# Fitting a helical minibinder to a bacterial MoaD/ThiS family protein

The site on this bacterial MoaD/ThiS family protein mixes exposed aromatic and aliphatic side chains with charged ones. A binder must cover the nonpolar surface without stranding the charges away from water. All structures were modelled, and whether binding rose or fell was likewise a computed prediction, never checked by experiment.

Target sequence: MNLTVFYFGLLAERRGLSEERLTTSATTPAALYAELDARHGLGLATSDFRAAVNDEFVAWDHPLSENDSVALLPPMSGG

Starting binder sequence: DDDGGLTPAERAERVRQLRRSIRALLRIWLRLLRRPDFSDEDKRTVPRIGRNLISYDTRINERGLRMSERELEDLAEMVDEVAAEMAAAAQ

Backbone model:
Amino acid sequence: MNLTVFYFGLLAERRGLSEERLTTSATTPAALYAELDARHGLGLATSDFRAAVNDEFVAWDHPLSENDSVALLPPMSGG
Amino acid sequence: DDDGGLTPAERAERVRQLRRSIRALLRIWLRLLRRPDFSDEDKRTVPRIGRNLISYDTRINERGLRMSERELEDLAEMVDEVAAEMAAAAQ
Repeated sequence: MNLTVFYFGLLAERRGLSEERLTTSATTPAALYAELDARHGLGLATSDFRAAVNDEFVAWDHPLSENDSVALLPPMSGG
Repeated sequence: DDDGGLTPAERAERVRQLRRSIRALLRIWLRLLRRPDFSDEDKRTVPRIGRNLISYDTRINERGLRMSERELEDLAEMVDEVAAEMAAAAQ
């Protein structure tokens, strides 16, 4: 499955970029984030931030489709 | 400090990435606006988020390649702040 991912705040800092296209076997935002966290050491629990799929905030078990756009919006750091 | 090591190509890529991030947030903001109920706090915060994003979009589109590295970094920090505010409002 090919996706576009946008990272903001601390996630972008830790990933080292703000946007990428990637291939994954993940079918939900939760599975996608777990893969990215394991690979890049992002270090945030999903209870601390939101995912948007195709511009709409969704639950972490929302199904992903080919060519979806996923945005990961963290809370303000330290606050 | 404006000469802080970005080649013209690197500057163009930074501008392009930041513009794409701002546009992604604008699209998410438009969906957020369609919610039928807002708290009193959200009634002020959500429109301000939109005004800020529109201002950032105008700035990057009109000045982009003429912005210094410091100006681009400052704008990126403001964009990250708005992203966090939107996530909080979506709770």

The 91-residue binder met the target through helices 1 and 3. Each step edited the working design, the best obtained up to then.

## Met78Thr and Ala83Arg

In helix 3, Met78 had no stable target contact, while Ala83 lay against target Phe8 and Leu73. The pair was predicted to be severely damaging and was dropped. No reliable binding pose emerged, plausibly because a long, charged arginine could not fit this nonpolar patch.

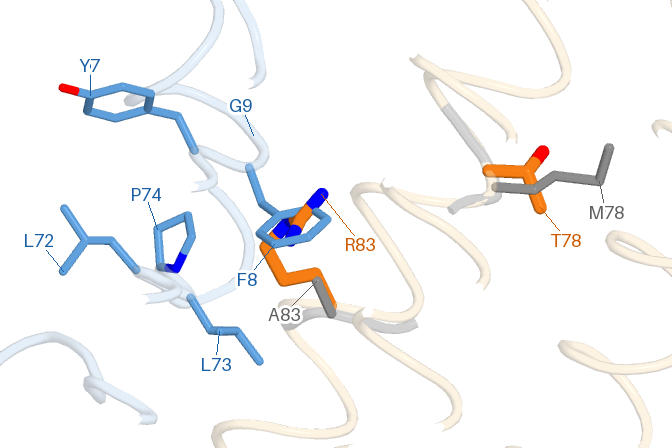
Ala83Arg and Met78Thr overlaid on the earlier pose near target Phe8 and Leu73, with old side chains gray, new ones orange and target residues blue. Dashes in these pictures mark polar contacts in a single prediction; some don't hold up in repeat predictions, and the text doesn't count them.

## Pro36Phe and Val82Ala

Neither loop residue Pro36 nor helix 3 residue Val82 touched the target consistently. The variant outperformed the starting binder in silico and became the working design. Neither replacement made a steady contact, although binder Met86 now reached target Phe57. The contacts left the gain largely unexplained.

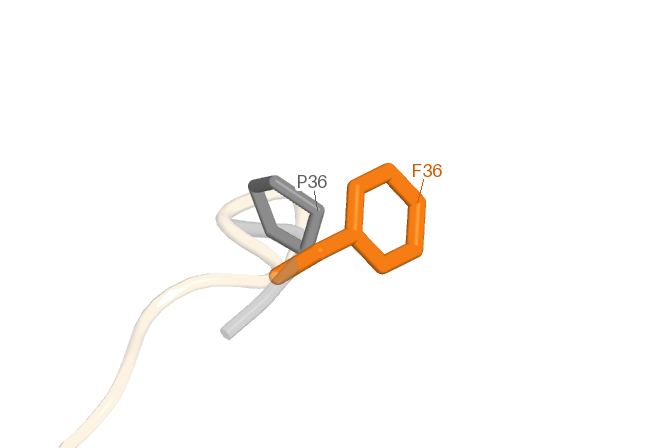
Pro36Phe, with no target residue near enough to be drawn.

## Arg31Tyr, Leu32Tyr and Ala90Pro

In helix 1, Arg31 touched target Asp55 and formed a salt bridge with Glu56, while Leu32 met target Phe57. Ala90, in helix 3, also met Phe57 and hydrogen-bonded through its backbone to target Arg50. Predicted binding was much weaker, and the edits were discarded. The pose shifted, Tyr32 and Pro90 lost contact, and Tyr31 stayed beside the acidic pair without a salt bridge. Lost charge pairing and proline's disruption of the helix may both have contributed.

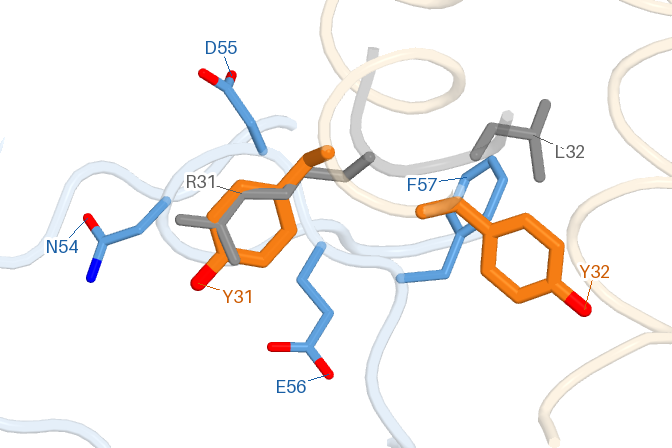
Arg31Tyr and Leu32Tyr beside target Asp55, Glu56 and Phe57.

## Arg35Gln, Pro47Val and Ala89Leu

Arg35, Pro47 and Ala89, in helices 1, 2 and 3 respectively, all lacked stable target contacts. The combination was computed to be favorable and joined the working design. Gln35 rested against target Glu56 and Phe57 and hydrogen-bonded to the Phe57 backbone, while binder Phe36 also reached Phe57. Val47 and Leu89 made no steady contact. An amide suits an exposed backbone, making Gln35 a plausible contributor, though it was never tested alone.

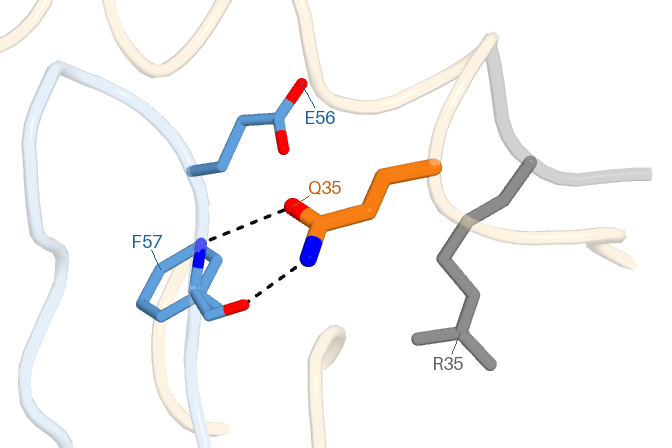
Arg35Gln beside target Glu56 and Phe57.

## Ile28Glu, Met86Leu and Gln91Gly

Ile28, in helix 1, covered target Ala52, Asp55 and Phe57. Met86 in helix 3 and the terminal Gln91 only grazed target Phe57 and Arg50, respectively. The variant underperformed badly in silico and was rejected. It had no dependable pose, perhaps because Glu28 would bury a negative charge against nonpolar surface and next to another acid.

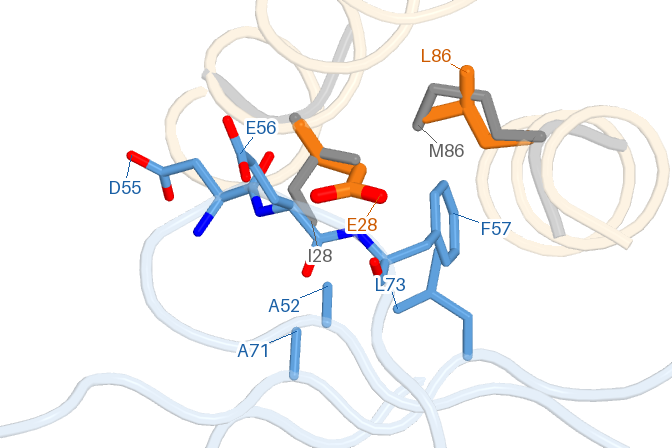
Ile28Glu and Met86Leu overlaid on the earlier pose near target Ala52, Asp55 and Phe57.

## Ser21Met and Val79Tyr

Ser21 in helix 1 and Val79 in helix 3 both touched target Phe8. Enlarging them was computed to be strongly unfavorable, so both were left as before. The binder adopted a different pose, with Met21 against target Phe8, Leu73, Pro74 and Met76, and Tyr79 against Met76. The original arrangement probably lacked room for this much bulk.

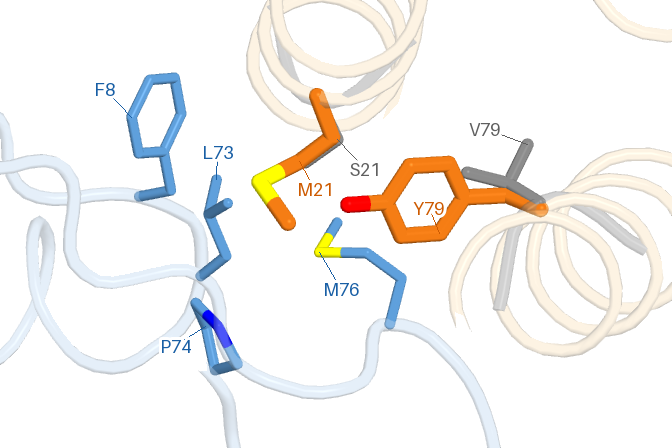
Ser21Met and Val79Tyr near target Phe8 and Met76, with the old binder overlaid on the new pose.

## Glu85Asp and Ala90Ser

In helix 3, Glu85 touched target Met76, while Ala90 met target Phe57 and made its backbone bond to Arg50. The edits were predicted to be tolerated, with essentially no change, and were not adopted. Ser90 kept those interactions and added a hydrogen bond to Arg50, whereas Asp85 lost contact. Either both effects were small or they cancelled.

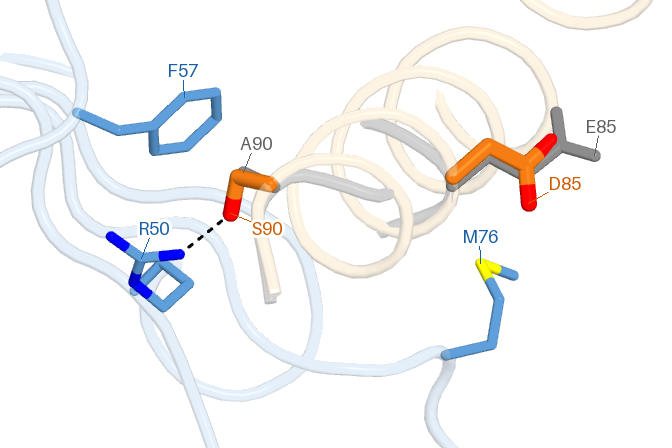
Ala90Ser and Glu85Asp near target Arg50, Phe57 and Met76.

## Ala83Phe, Glu85Leu and Ala88Phe

Along helix 3, Ala83 lay against target Phe8 and Leu73, and Glu85 and Ala88 against target Met76. Predicted binding fell steeply, and the working design stood. Phe83 retained its partners, but Leu85 and Phe88 lost theirs, and other helix 3 contacts with target Gly9, Leu73 and Pro74 disappeared. Even a nonpolar ring at position 83 may have wedged the helix away.

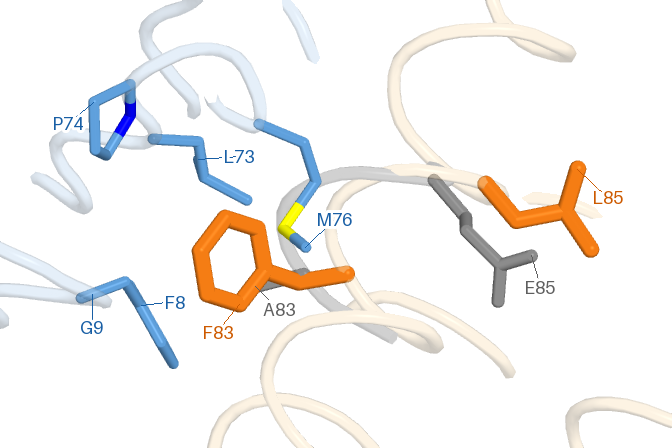
Ala83Phe and Glu85Leu near target Phe8, Leu73 and Met76.

## Ala24Ile, Ile28Leu and Ala90Arg

In helix 1, Ala24 touched target Phe6, and Ile28 covered target Ala52, Asp55 and Phe57. Ala90 sat by target Arg50 and Phe57. The set was predicted to be highly damaging and was abandoned. Ile24 and Leu28 kept the old partners, but binder Gln35 lost its hold on Phe57. Arg90 touched only Arg50, without the backbone bond. Repulsion between the arginines and altered helix 1 packing were both possible causes.

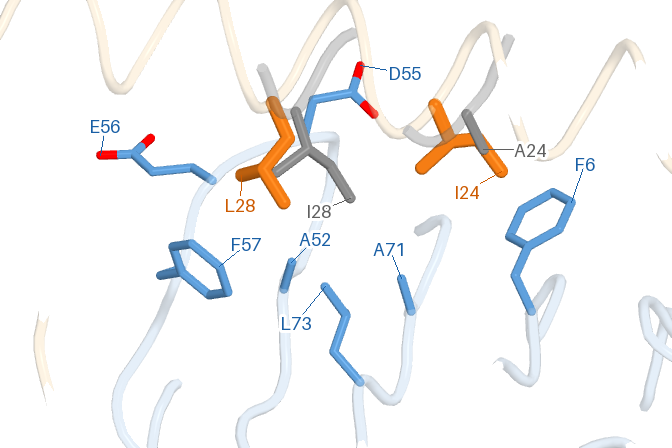
Ile28Leu and Ala24Ile near target Phe6, Ala52, Asp55 and Phe57.

## Arg27Tyr, Ala87Val and Ala88Leu

Arg27, in helix 1, formed a salt bridge with target Asp55. In helix 3, Ala87 met target Arg50 and Leu73, and Ala88 met target Met76. The variant underperformed in silico and was set aside. Val87 kept its partners, Leu88 lost contact, and Tyr27 touched Asp55 but could not pair with its charge, a likely part of the cost.

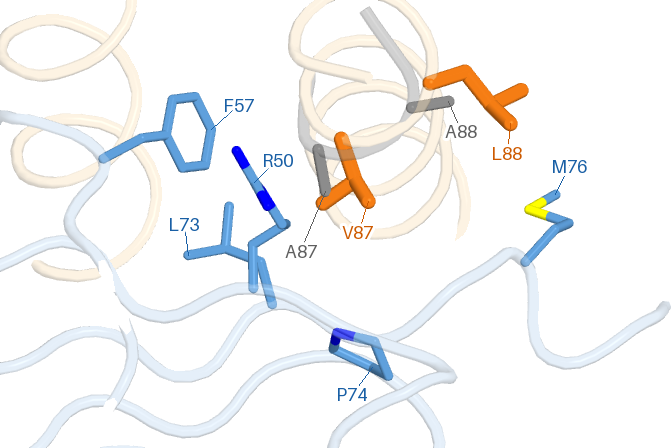
Ala87Val and Ala88Leu near target Arg50, Leu73 and Met76.

## Phe36Val and Ala90Tyr

Loop residue Phe36 and helix 3 residue Ala90 both touched target Phe57, with Ala90 also bonded to target Arg50. Predicted binding was weaker, so neither edit was kept. Val36 no longer reached the target, and Tyr90 touched both partners without the backbone hydrogen bond. Either loss could have accounted for the decline.

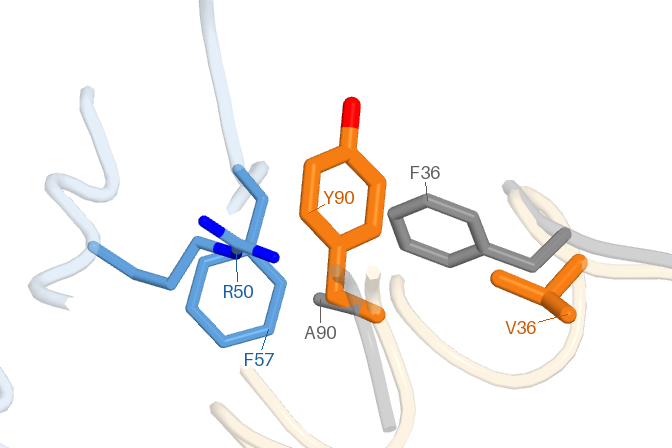
Ala90Tyr and Phe36Val near target Arg50 and Phe57.

## Thr45Ile, Thr58Leu and Ala83Lys

Thr45 and Thr58, in helix 2, had no steady target contact, whereas Ala83 faced target Phe8 and Leu73. The combination was computed to be very unfavorable and was discarded. No trustworthy pose was found. With the arginine and phenylalanine variants, this suggested that position 83 had little room, although each carried other edits.

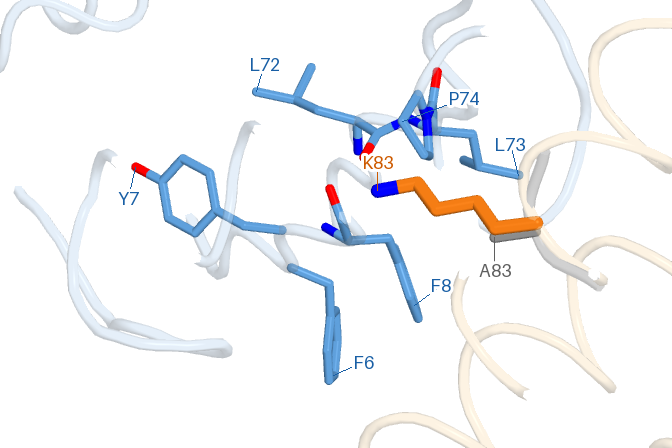
Ala83Lys overlaid on the earlier pose near target Phe6, Phe8 and Leu73.

## Arg20Glu and Ala87Val

Arg20, in helix 1, formed a salt bridge with target Glu19, and Ala87 met target Arg50 and Leu73. The pair underperformed by a wide margin in silico and was dropped. Glu20 remained beside Glu19, presumably turning attraction into repulsion, even though binder Arg16 now paired with that acid. Val87 kept its contacts, but binder Ala83 lost Leu73, so crowding may have contributed.

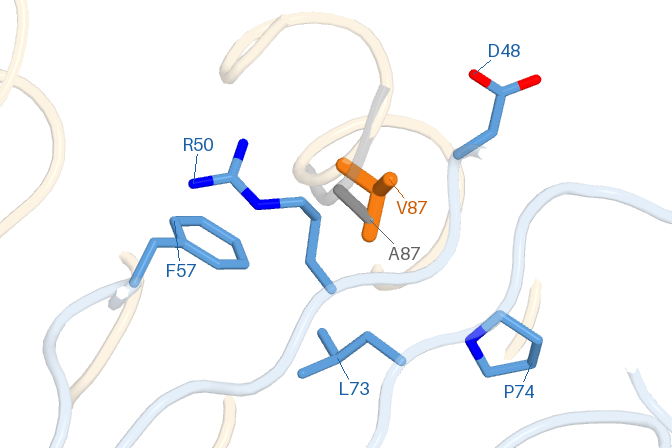
Ala87Val near target Arg50, Phe57 and Leu73.

## Gln17Lys, Arg27Gln and Arg31Met

In helix 1, Gln17 brushed target Ser18, while Arg27 and Arg31 formed salt bridges with target Asp55 and Glu56, respectively. The edits were predicted to be damaging and were not retained. Lys17 still only brushed Ser18. Gln27 and Met31 stayed against the acidic loop without salt bridges, suggesting that contact alone could not replace complementary charge.

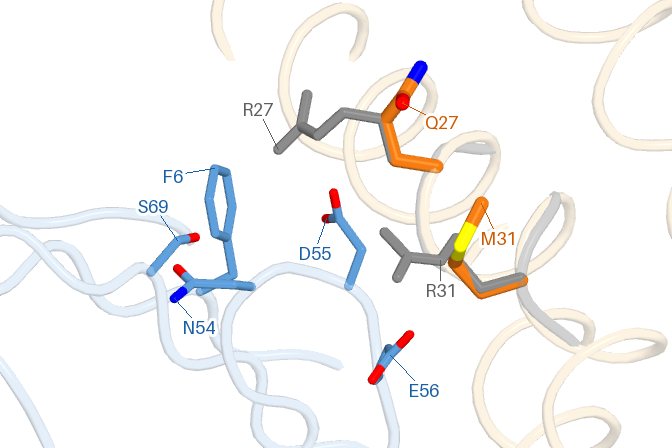
Arg31Met and Arg27Gln beside target Asp55 and Glu56.

## Arg20Trp and Arg27Tyr

Arg20 and Arg27 linked helix 1 to target Glu19 and Asp55 through salt bridges. Their replacement made predicted binding far weaker and was rejected. Both bridges vanished, and the pose shifted. Trp20 lay against target Phe6, Phe8 and Ser18 and bonded to the Tyr7 backbone, while binder Ser21, Ala24 and Leu25 lost their aromatic partners. The large ring apparently displaced existing packing.

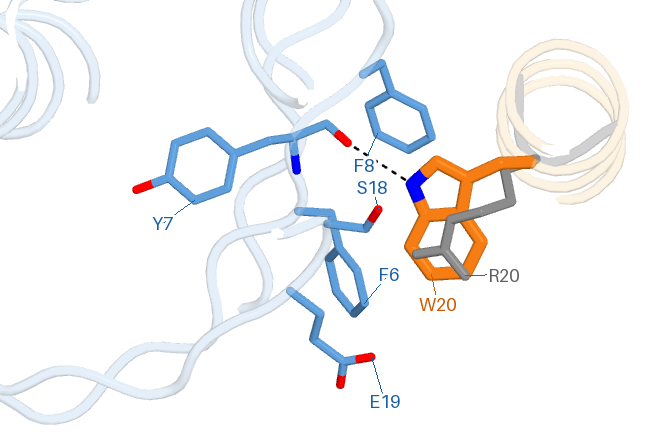
Arg20Trp near target Phe6, Phe8 and Glu19, with the old binder overlaid on the new pose.

## Arg20Lys, Ala84Asn and Met86Arg

Arg20 paired with target Glu19. In helix 3, Ala84 sat against target Pro74 and Met76, and Met86 grazed target Phe57. The set was computed to be sharply unfavorable, leaving the working design unchanged. No credible pose emerged. Because lysine preserved the charge at position 20, placing the larger, polar Asn84 against nonpolar residues was a plausible cause, though no edit was isolated.

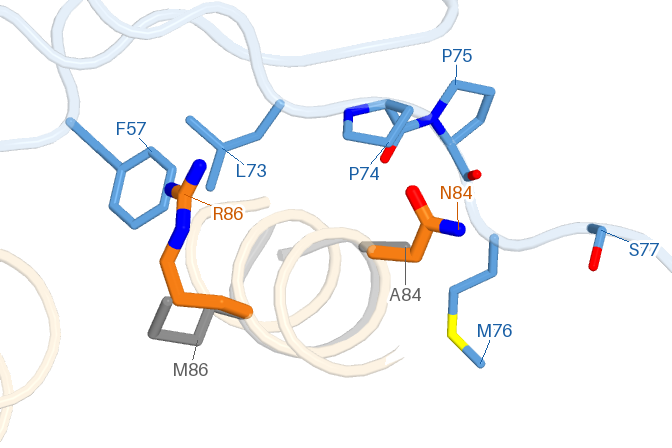
Ala84Asn and Met86Arg overlaid on the earlier pose near target Phe57, Pro74 and Met76.

## What the predictions favor

The best design combined Pro36Phe and Val82Ala with Arg35Gln, Pro47Val and Ala89Leu. It far outperformed the starting binder in silico, and its interface was modelled with confidence.

Final binder sequence: DDDGGLTPAERAERVRQLRRSIRALLRIWLRLLRQFDFSDEDKRTVVRIGRNLISYDTRINERGLRMSERELEDLAEMVDEAAAEMAALAQ

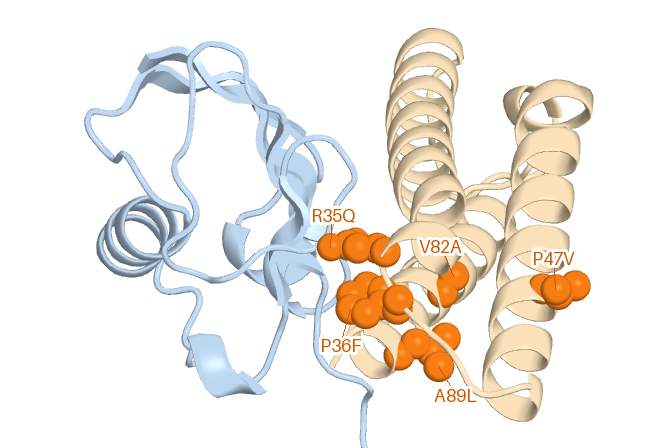
The final complex, with the target pale blue, the binder pale orange and side chains changed from the start as orange spheres.

Since edits always came in groups, preferences at individual positions remained inferences. The predictions favored compact binder residues against the target's nonpolar surface: Ser21, Ala24 and Val79 by Phe6 and Phe8, and alanines 83, 84 and 87 along Phe8, Leu73, Pro74 and Met76. Alanine or serine suited binder position 90, preserving the backbone bond to target Arg50.

Around target Phe57, the favored arrangement combined the binder's hydrophobic Ile28, Leu32 and Phe36 with a backbone-binding amide at position 35. Binder arginines 20, 27 and 31 complemented target Glu19, Asp55 and Glu56. The predictions argued against removing those positive charges, burying charge at binder positions 28 or 83, and adding bulk where small side chains let the helices lie close to the target.